# Reshaping a nanobody against a Caenorhabditis peptidase M16 domain protein

The target was the peptidase M16 N-terminal domain-containing protein from Caenorhabditis.

Target sequence: MSTRPTGADYRAELQKAGLSEKCIDGLMNVGGTAYVNFEKDYGPSPNFQDAIEAVCKMFMENKKFIKTQSEEDQKKYAIHLENQKKKGEAYLID

Starting nanobody, numbered sequentially rather than by an antibody scheme: DVQLVESGGGLVQPGGSLRLSCAASGFSAKPNLLGWFRQAPGKEREFIGAIYSFLDYTYYADSEQGRFTISRDNSKNTLYLQMNSLRPEDTAVYYCAKAEIDPDADDPDDYYTYWGQGTLVTVSS

Co-folded model of the target and the binder:
Amino acid sequence: MSTRPTGADYRAELQKAGLSEKCIDGLMNVGGTAYVNFEKDYGPSPNFQDAIEAVCKMFMENKKFIKTQSEEDQKKYAIHLENQKKKGEAYLID
Amino acid sequence: DVQLVESGGGLVQPGGSLRLSCAASGFSAKPNLLGWFRQAPGKEREFIGAIYSFLDYTYYADSEQGRFTISRDNSKNTLYLQMNSLRPEDTAVYYCAKAEIDPDADDPDDYYTYWGQGTLVTVSS
């Protein structure tokens, strides 16, 4: 029996960022679409570069989607991304 | 620097199970892709699968026929590979990898990849 991850941690992080549930649902849908299309897009024998490209494309679709959302959601999403970058930079500096 | 350390390899009999771990230092629950690979003697490194850390979505090559499961512990910076129904042809050095991907990037080539040293799995009677 196969199980699909629910994305619960991702949803929780987006909720902490203060995004509307409609916006969160849309971002979750972009991720889910990328996930279910992976084999179709890259065939039965993908490599790591294909997975990287799939994630990059998902991020580009997130950017397109966010532009359709309220200005408040767009602002909060931008802050959320900046906070994620700052966490990564702090680890690199350390 | 980012370091990835695999563990959990060893000798196991056919039909057995083994769980590999990959501990990451320098980065934790950031937007990144974590993957498992293996390399049998005389063969090219083979992609097993990967997980996107924030969605827990997994991407598998189908060579293992559903016997392997990738997961991570959300409270720890640890990636797992659960291997069941092991066969002698699963004998290989197993590697984890991490790709850091900028969620603002406009270029799919704009990422960094880190590799572990590997852990040996031997499946033999």
């Amino acid at each position: 029996m196969s199980t699909r991850p629910t994305g619960a941690d991702y949803r929780a992080e987006l909720q902490k960022a203060g995004l509307s549930e409609k916006c969160i649902d849309g971002l979750m849908n972009v991720g889910g679409t990328a996930y279910v299309n992976f084999e179709k897009d890259y065939g039965p024998s993908p490599n790591f570069q294909d997975a990287i490209e799939a994630v990059c494309k998902m991020f580009m679709e997130n950017k397109k989607f966010i532009k359709t959302q309220s200005e408040e959601d767009q602002k909060k999403y931008a802050i959320h991304l900046e906070n994620q970058k700052k966490k990564g930079e702090a680890y690199l500096i350390d | 620097d980012v370091q990835l350390v695999e563990s959990g390899g060893g000798l196991v009999q056919p039909g057995g199970s083994l769980r590999l771990s990959c501990a990451a230092s320098g980065f934790s629950a950031k937007p990144n892709l974590l993957g498992w690979f293996r390399q049998a003697p005389g063969k090219e490194r083979e992609f097993i699968g990967a997980i996107y850390s924030f969605l827990d979505y997994t991407y598998y090559a189908d060579s293992e026929q559903g016997r392997f499961t990738i997961s991570r512990d959300n409270s720890k910076n640890t990636l797992y590979l659960q291997m069941n129904s092991l066969r002698p042809e699963d004998t290989a050095v197993y590697y984890c990898a991490k790709a850091e991907i900028d969620p603002d990037a406009d270029d799919p080539d704009d990422y960094y990849t880190y590799w572990g040293q590997g852990t040996l799995v031997t499946v033999s009677s």

None of these binders was made or tested, so every structure and binding effect here is a prediction.

## Trial 1: Y111F

Tyr111, in the binder's CDR3 loop, hydrogen-bonded to target Gln49 and lay against both it and Ile52. Removing its hydroxyl with Y111F was predicted to be tolerated but brought no gain, so the starting sequence remained the working design. Phenylalanine kept the contact with target Ile52 and lost Gln49, suggesting that the hydrogen bond contributed little.

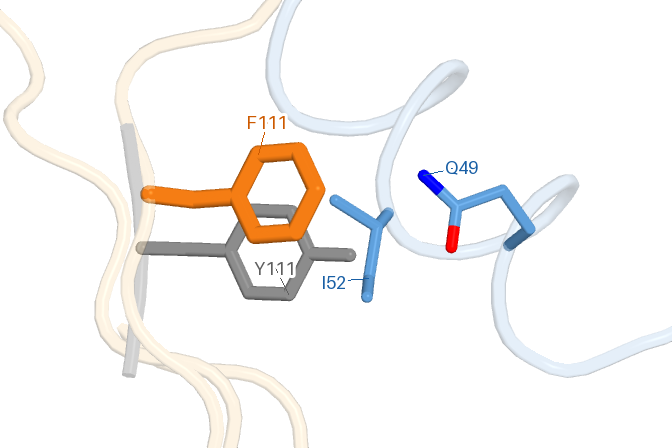
Y111F beside target Gln49 and Ile52, with the old side chain in gray, the new one in orange and target residues in blue. Each close-up shows one of several predicted models, with close polar atoms joined by dashes; the text counts only contacts that most of the models share.

## Trial 2: D107S

D107S replaced a CDR3 aspartate that had no consistent contact with the target. Predicted affinity rose, and the variant became the working design. Serine only grazed target Cys56 and Met60, but neighboring binder Pro108 gained a contact with target Glu53, among other small changes. Removing a charge from this very acidic loop may have helped it settle against the target.

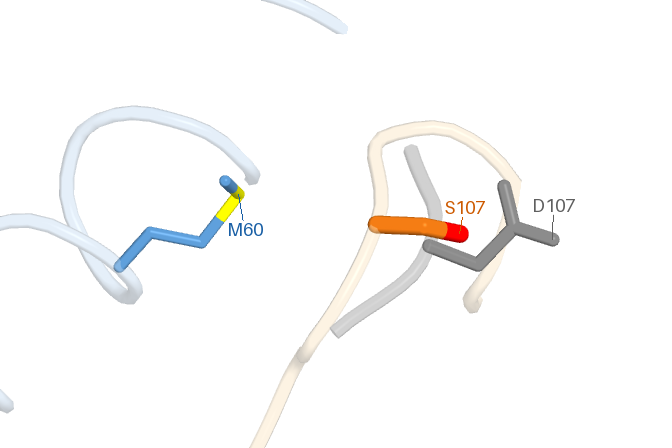
D107S shown with target Met60.

## Trial 3: K30L

Lys30 in CDR1, which brushed target Gln84 and Lys85, was changed to leucine. The variant scored below the working design and was set aside. Leucine retained only a faint contact with target Gln84, and binder Leu33 lost touch with target Val55. A hydrophobic side chain probably had little to gain at this polar edge.

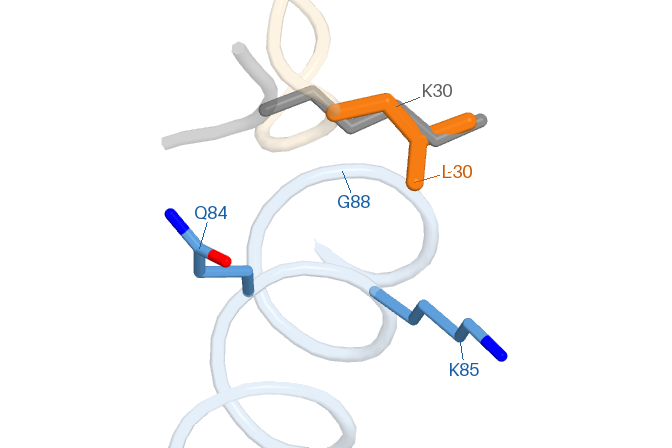
K30L with target Gln84, Lys85 and Gly88.

## Trial 4: L55I+D110F

This trial changed CDR2 Leu55, which rested on target Tyr10, to isoleucine, and CDR3 Asp110, which hardly reached target Cys56, to phenylalanine. The pair was predicted to be severely damaging, and neither was kept. Binder Ile55 touched target Tyr10 and Met58, while binder Phe110 met target Ile52. The added hydrophobic contacts did not explain the loss, and neither mutation was tried alone.

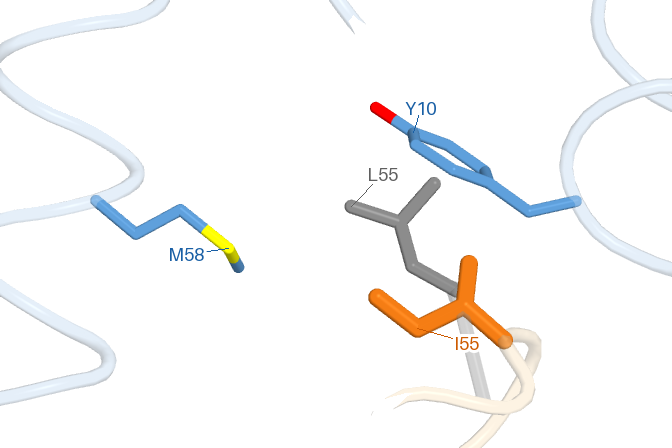
L55I near target Tyr10 and Met58, with the old binder laid onto the new pose.

## Trial 5: F54Y

F54Y added a hydroxyl to a CDR2 ring that sat against target Tyr10. Predicted affinity held about level, and the working design kept phenylalanine. Tyrosine preserved the aromatic contact and also reached target Glu13, while other contacts came and went. The ring common to both residues was probably the useful part.

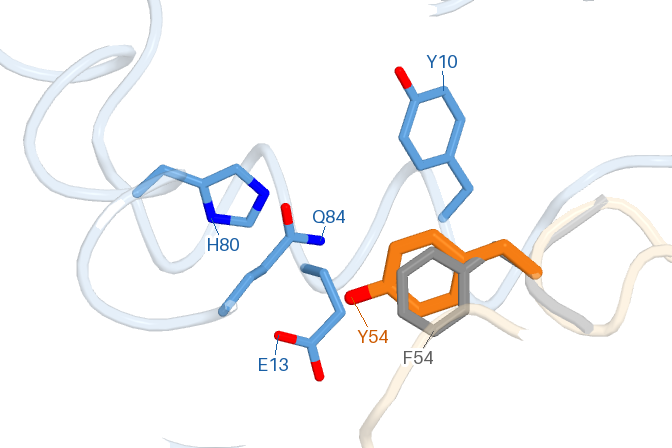
F54Y among target Tyr10, Glu13, His80 and Gln84.

## Trial 6: Y59L+Y111F

CDR2 Tyr59, nestled against target Tyr35, Phe38 and Ala51, became leucine, while CDR3 Tyr111, now touching only target Ile52, became phenylalanine. Together they were expected to reduce affinity and were dropped. Leucine contacted target Phe38, Pro46 and Ala51 but not Tyr35, and phenylalanine lay against target Gln49 and Ile52. Since Y111F had been tolerated in the starting design, losing binder Tyr59 was the likelier cause.

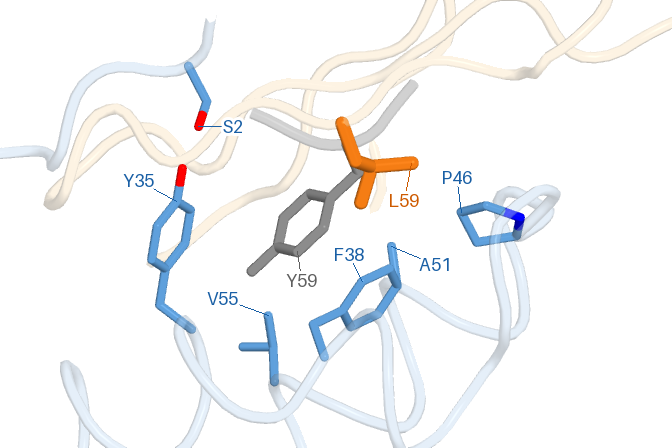
Y59L with target residues including Tyr35, Phe38, Pro46 and Ala51.

## Trial 7: D56V

Asp56 in CDR2 touched target Pro5 and sat near another negative charge, target Asp9. Replacing it with valine was predicted to diminish binding, so aspartate stayed. Valine scarcely reached target Pro5, binder Tyr57 lost its own contact with that proline, and the nanobody shifted. Any relief from charge repulsion was apparently outweighed by a poorer fit of the loop.

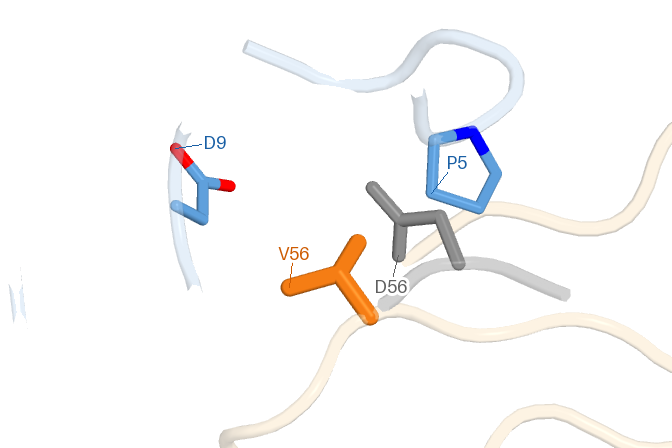
D56V alongside target Pro5 and Asp9.

## Trial 8: Y57M

Y57M replaced a CDR2 tyrosine that contacted target Pro5, Gly31 and Tyr35 and hydrogen-bonded to the backbone of target Gly32. Predicted affinity fell, leaving the working design unchanged. Of those partners, methionine kept only Tyr35. A flexible chain probably could not stand in for a broad ring tipped with a hydrogen-bonding group.

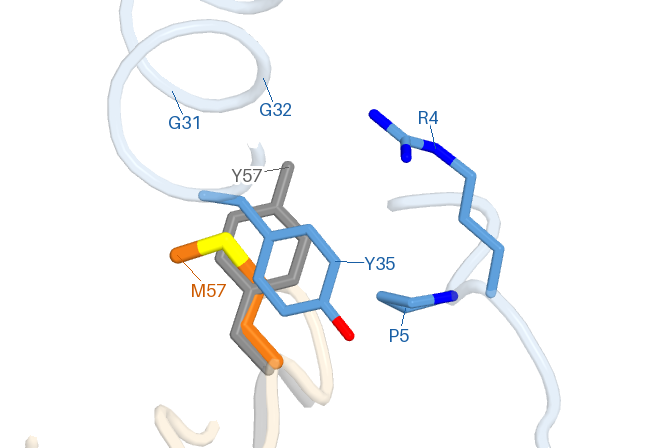
Y57M with target Arg4, Pro5, Gly31, Gly32 and Tyr35.

## Trial 9: L33E

CDR1 Leu33 lay on a hydrophobic patch formed by target Phe48, Ala51, Ile52 and Val55. With glutamate in its place, the variant scored above the working design and replaced it, now carrying L33E+D107S.

Glutamate still touched target Phe48 and Ile52, but the nanobody moved. Binder Asp62 gained a hydrogen bond to target Ser45, and binder Leu55 traded target Tyr10 for Tyr35. Local contacts did not explain why a charge was favored beside this patch, and the benefit may have come from the repositioning.

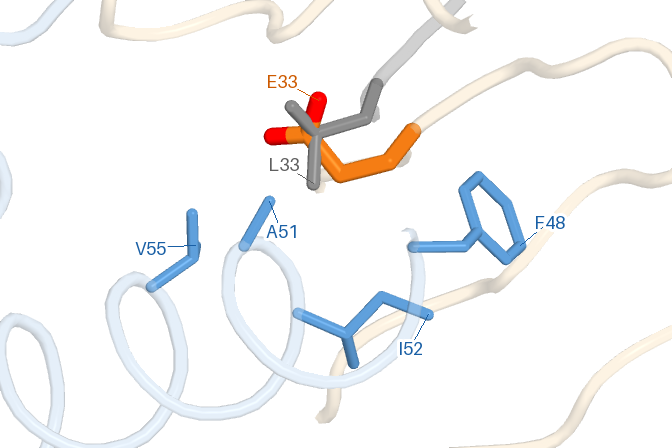
L33E beside target Phe48, Ala51, Ile52 and Val55.

## Trial 10: Y52I

CDR2 Tyr52, which now leaned on target Ala51, was changed to isoleucine. The variant scored about level with the working design and was not adopted. Isoleucine touched target Val55 instead, and the pose changed. Binder Phe54 reached target Phe59, but binder Leu55 left target Tyr35 and binder Asp56 approached the like charge of target Asp9. These gains and losses may have canceled out.

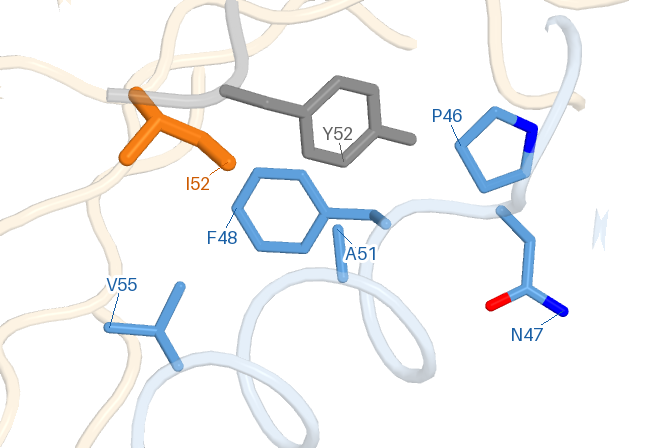
Y52I with target residues including Phe48, Ala51 and Val55.

## Trial 11: A99M

A99M lengthened a CDR3 side chain that sat against target Phe48 and Ile52. Predicted affinity fell sharply, and alanine was retained. The complex could not be modelled reliably, so methionine's contacts were unknown. A plausible explanation is that alanine's methyl group already filled the available space, leaving no room for a longer chain.

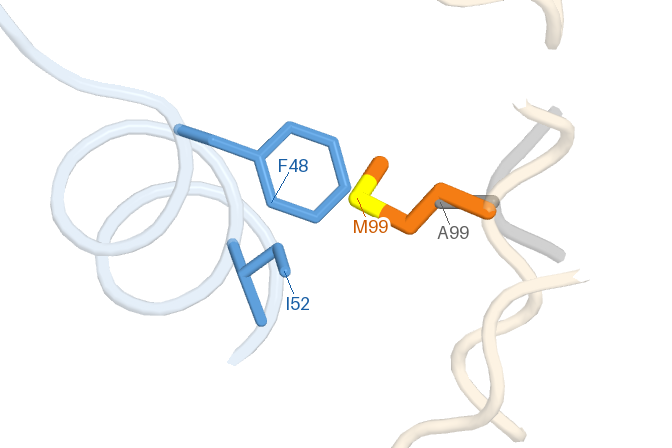
A99M shown with target Phe48 and Ile52.

## Trial 12: Y59F

Binder Tyr59, now against target Phe38 and Pro46, lost its hydroxyl through Y59F. This was predicted to diminish binding and was not kept. In a shifted pose, phenylalanine held both contacts and added target Ala51, so lost packing was not an evident cause. Together with the leucine variant in trial 6, this suggested that the hydroxyl mattered here.

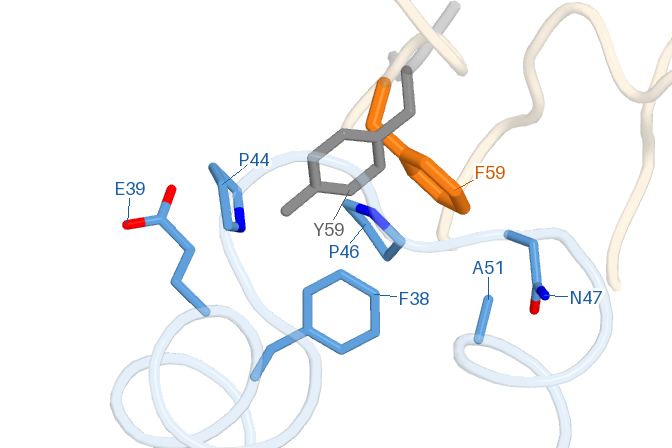
Y59F with target residues including Phe38, Pro46, Asn47 and Ala51.

## Trial 13: D106I

Asp106 in CDR3 formed a salt bridge with target Lys63. The D106I variant scored far below the working design and was discarded. No dependable binding pose emerged for it. Isoleucine cannot pair with a positive charge, so the mutation probably removed an electrostatic anchor for the loop.

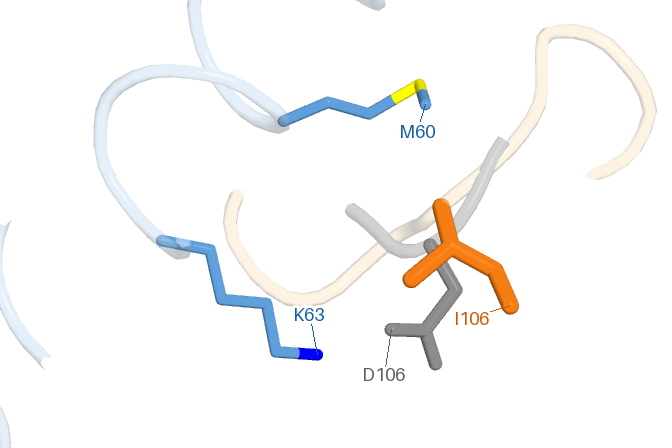
D106I shown with target Met60 and Lys63.

## Trial 14: L55Y

L55Y put an aromatic ring in place of the CDR2 leucine touching target Tyr35. It was predicted to be tolerated, with no clear advantage, and leucine stayed in the working design. Tyrosine contacted target Pro5 instead. Exchanging partners at so little cost suggested that this position had room to vary.

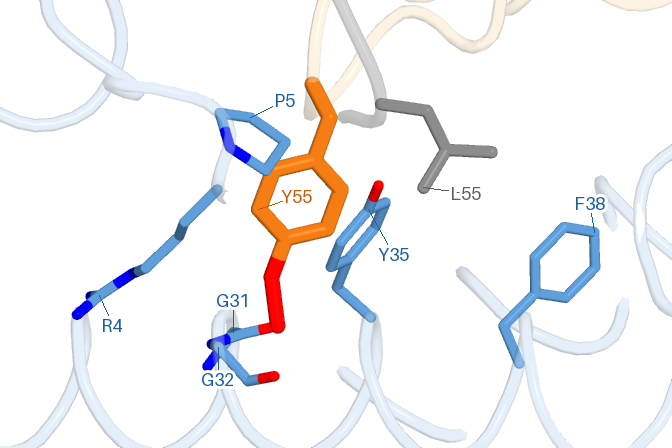
L55Y with target residues including Pro5, Tyr35 and Phe38.

## Trial 15: K30E+D104T

Binder Lys30 became glutamate, and CDR3 Asp104 became threonine. The lysine had rested on target Lys85 and shared a backbone-to-backbone hydrogen bond with target Gln84. The aspartate had touched target Leu81 and held target Lys63 through a salt bridge and a backbone hydrogen bond.

The combination was expected to reduce affinity greatly and was dropped. The nanobody shifted, leaving glutamate only skimming target Gln84, and threonine target Lys63 and Leu81. Losing polar links from both loops probably contributed, though each mutation's share could not be separated.

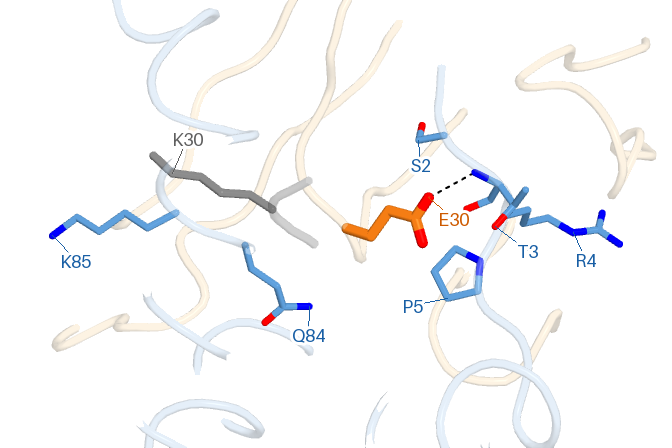
K30E with target residues including Gln84 and Lys85.

## Trial 16: E33M

E33M returned a hydrophobic side chain to the CDR1 position touching target Phe48 and Ile52. Predicted affinity fell, so glutamate remained. Methionine kept both contacts and added target Ala51, but the pose moved, separating binder Leu55 from target Tyr35 and binder Tyr59 from target Pro46. With both leucine and methionine scoring below glutamate, overall placement seemed to matter more here than local hydrophobic contact.

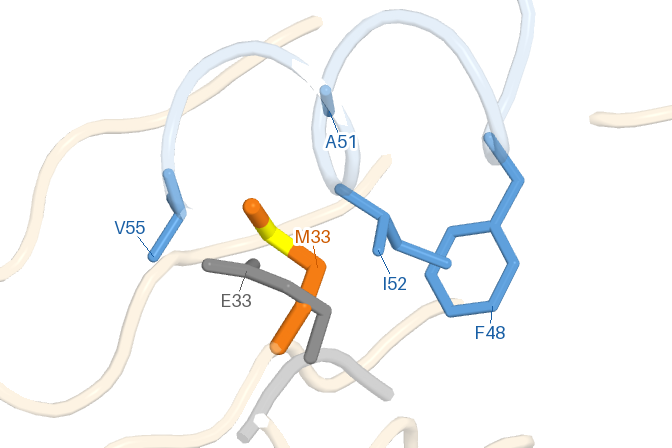
E33M beside target Phe48, Ala51, Ile52 and Val55.

## Trial 17: D104M

Binder Asp104, with its salt bridge and backbone hydrogen bond to target Lys63 and its contact with target Leu81, was changed to methionine. The mutation was predicted to be damaging and was left out. Only the backbone hydrogen bond survived. As threonine had also lost the salt bridge, a negative charge appeared to suit this lysine-bearing part of the target.

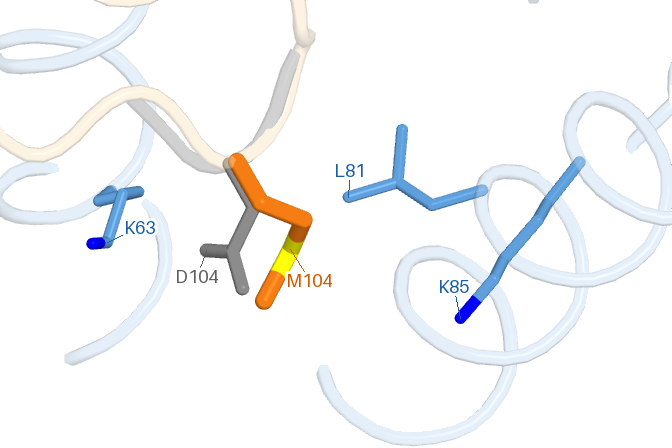
D104M with target Lys63, Leu81 and Lys85.

## Trial 18: Y52I+P108V

Binder Tyr52, against target Ala51, became isoleucine, and CDR3 Pro108, against target Glu53, Lys57 and Met60, became valine. The pair was predicted to boost binding and joined the working design.

Isoleucine met target Val55, while valine kept target Glu53 and Lys57 and exchanged Met60 for Cys56. In the shifted pose, binder Phe54 reached target Phe59 and formed a backbone-to-backbone hydrogen bond with target Tyr10. Y52I alone had been neutral in the same background, so P108V made the difference, possibly in cooperation with it. Releasing proline's backbone constraint may have let CDR3 fit the target helix better.

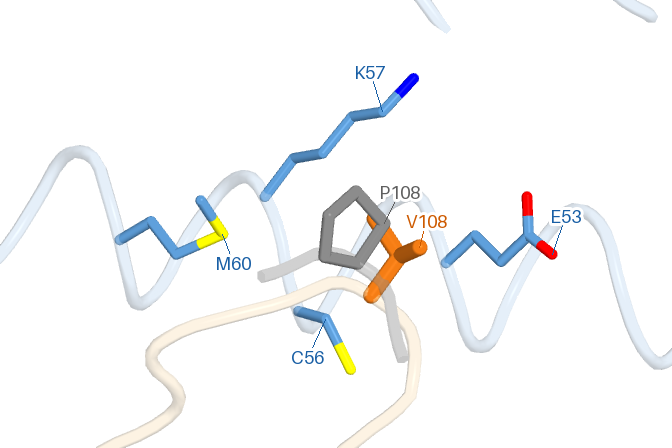
P108V with target Glu53, Cys56, Lys57 and Met60.

## The resulting design

The best design overall carried L33E+Y52I+D107S+P108V and scored far above the starting nanobody in predicted binding.

Its sequence: DVQLVESGGGLVQPGGSLRLSCAASGFSAKPNELGWFRQAPGKEREFIGAIISFLDYTYYADSEQGRFTISRDNSKNTLYLQMNSLRPEDTAVYYCAKAEIDPDADSVDDYYTYWGQGTLVTVSS

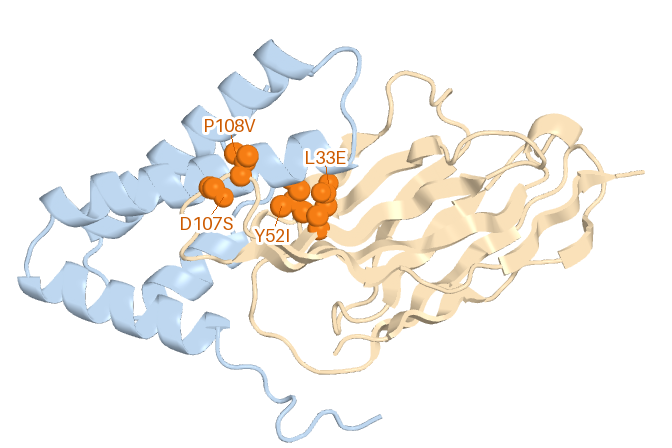
The whole final complex, with the target in pale blue, the binder in pale orange and side chains that differ from the start as orange spheres.

## What this target wants from a binder

The predictions favored close coverage of the target's hydrophobic helical face at Phe48, Ile52, Val55 and Phe59. In the best design, binder Phe37, Phe47, Ala50, Ala97 and Ala99 surrounded target Phe48, while binder Ile52, Phe54 and Ile101 covered the face farther along. Binder position 99 favored small alanine over methionine, and position 33 favored glutamate over either hydrophobic residue tried.

In CDR2, the models preferred tyrosine at positions 57 and 59, where it ultimately combined packing with hydrogen bonds to target Glu39 and the backbone of target Asn47, respectively. Binder positions 54 and 111 accepted either phenylalanine or tyrosine. In CDR1, lysine remained the preferred residue at position 30.

In CDR3, the predictions favored aspartates at 104 and 106, paired with target Lys63 and, for Asp104, also Lys85. They preferred small, neutral serine at 107, where aspartate had no partner, and valine at 108 alongside binder Ile52.

The changes to avoid, according to these predictions, were adding bulk at binder position 99, removing the paired charges, and trading the hydrogen-bonding CDR2 tyrosines for nonpolar side chains. Extra hydrophobic contact alone was a poor guide to predicted affinity.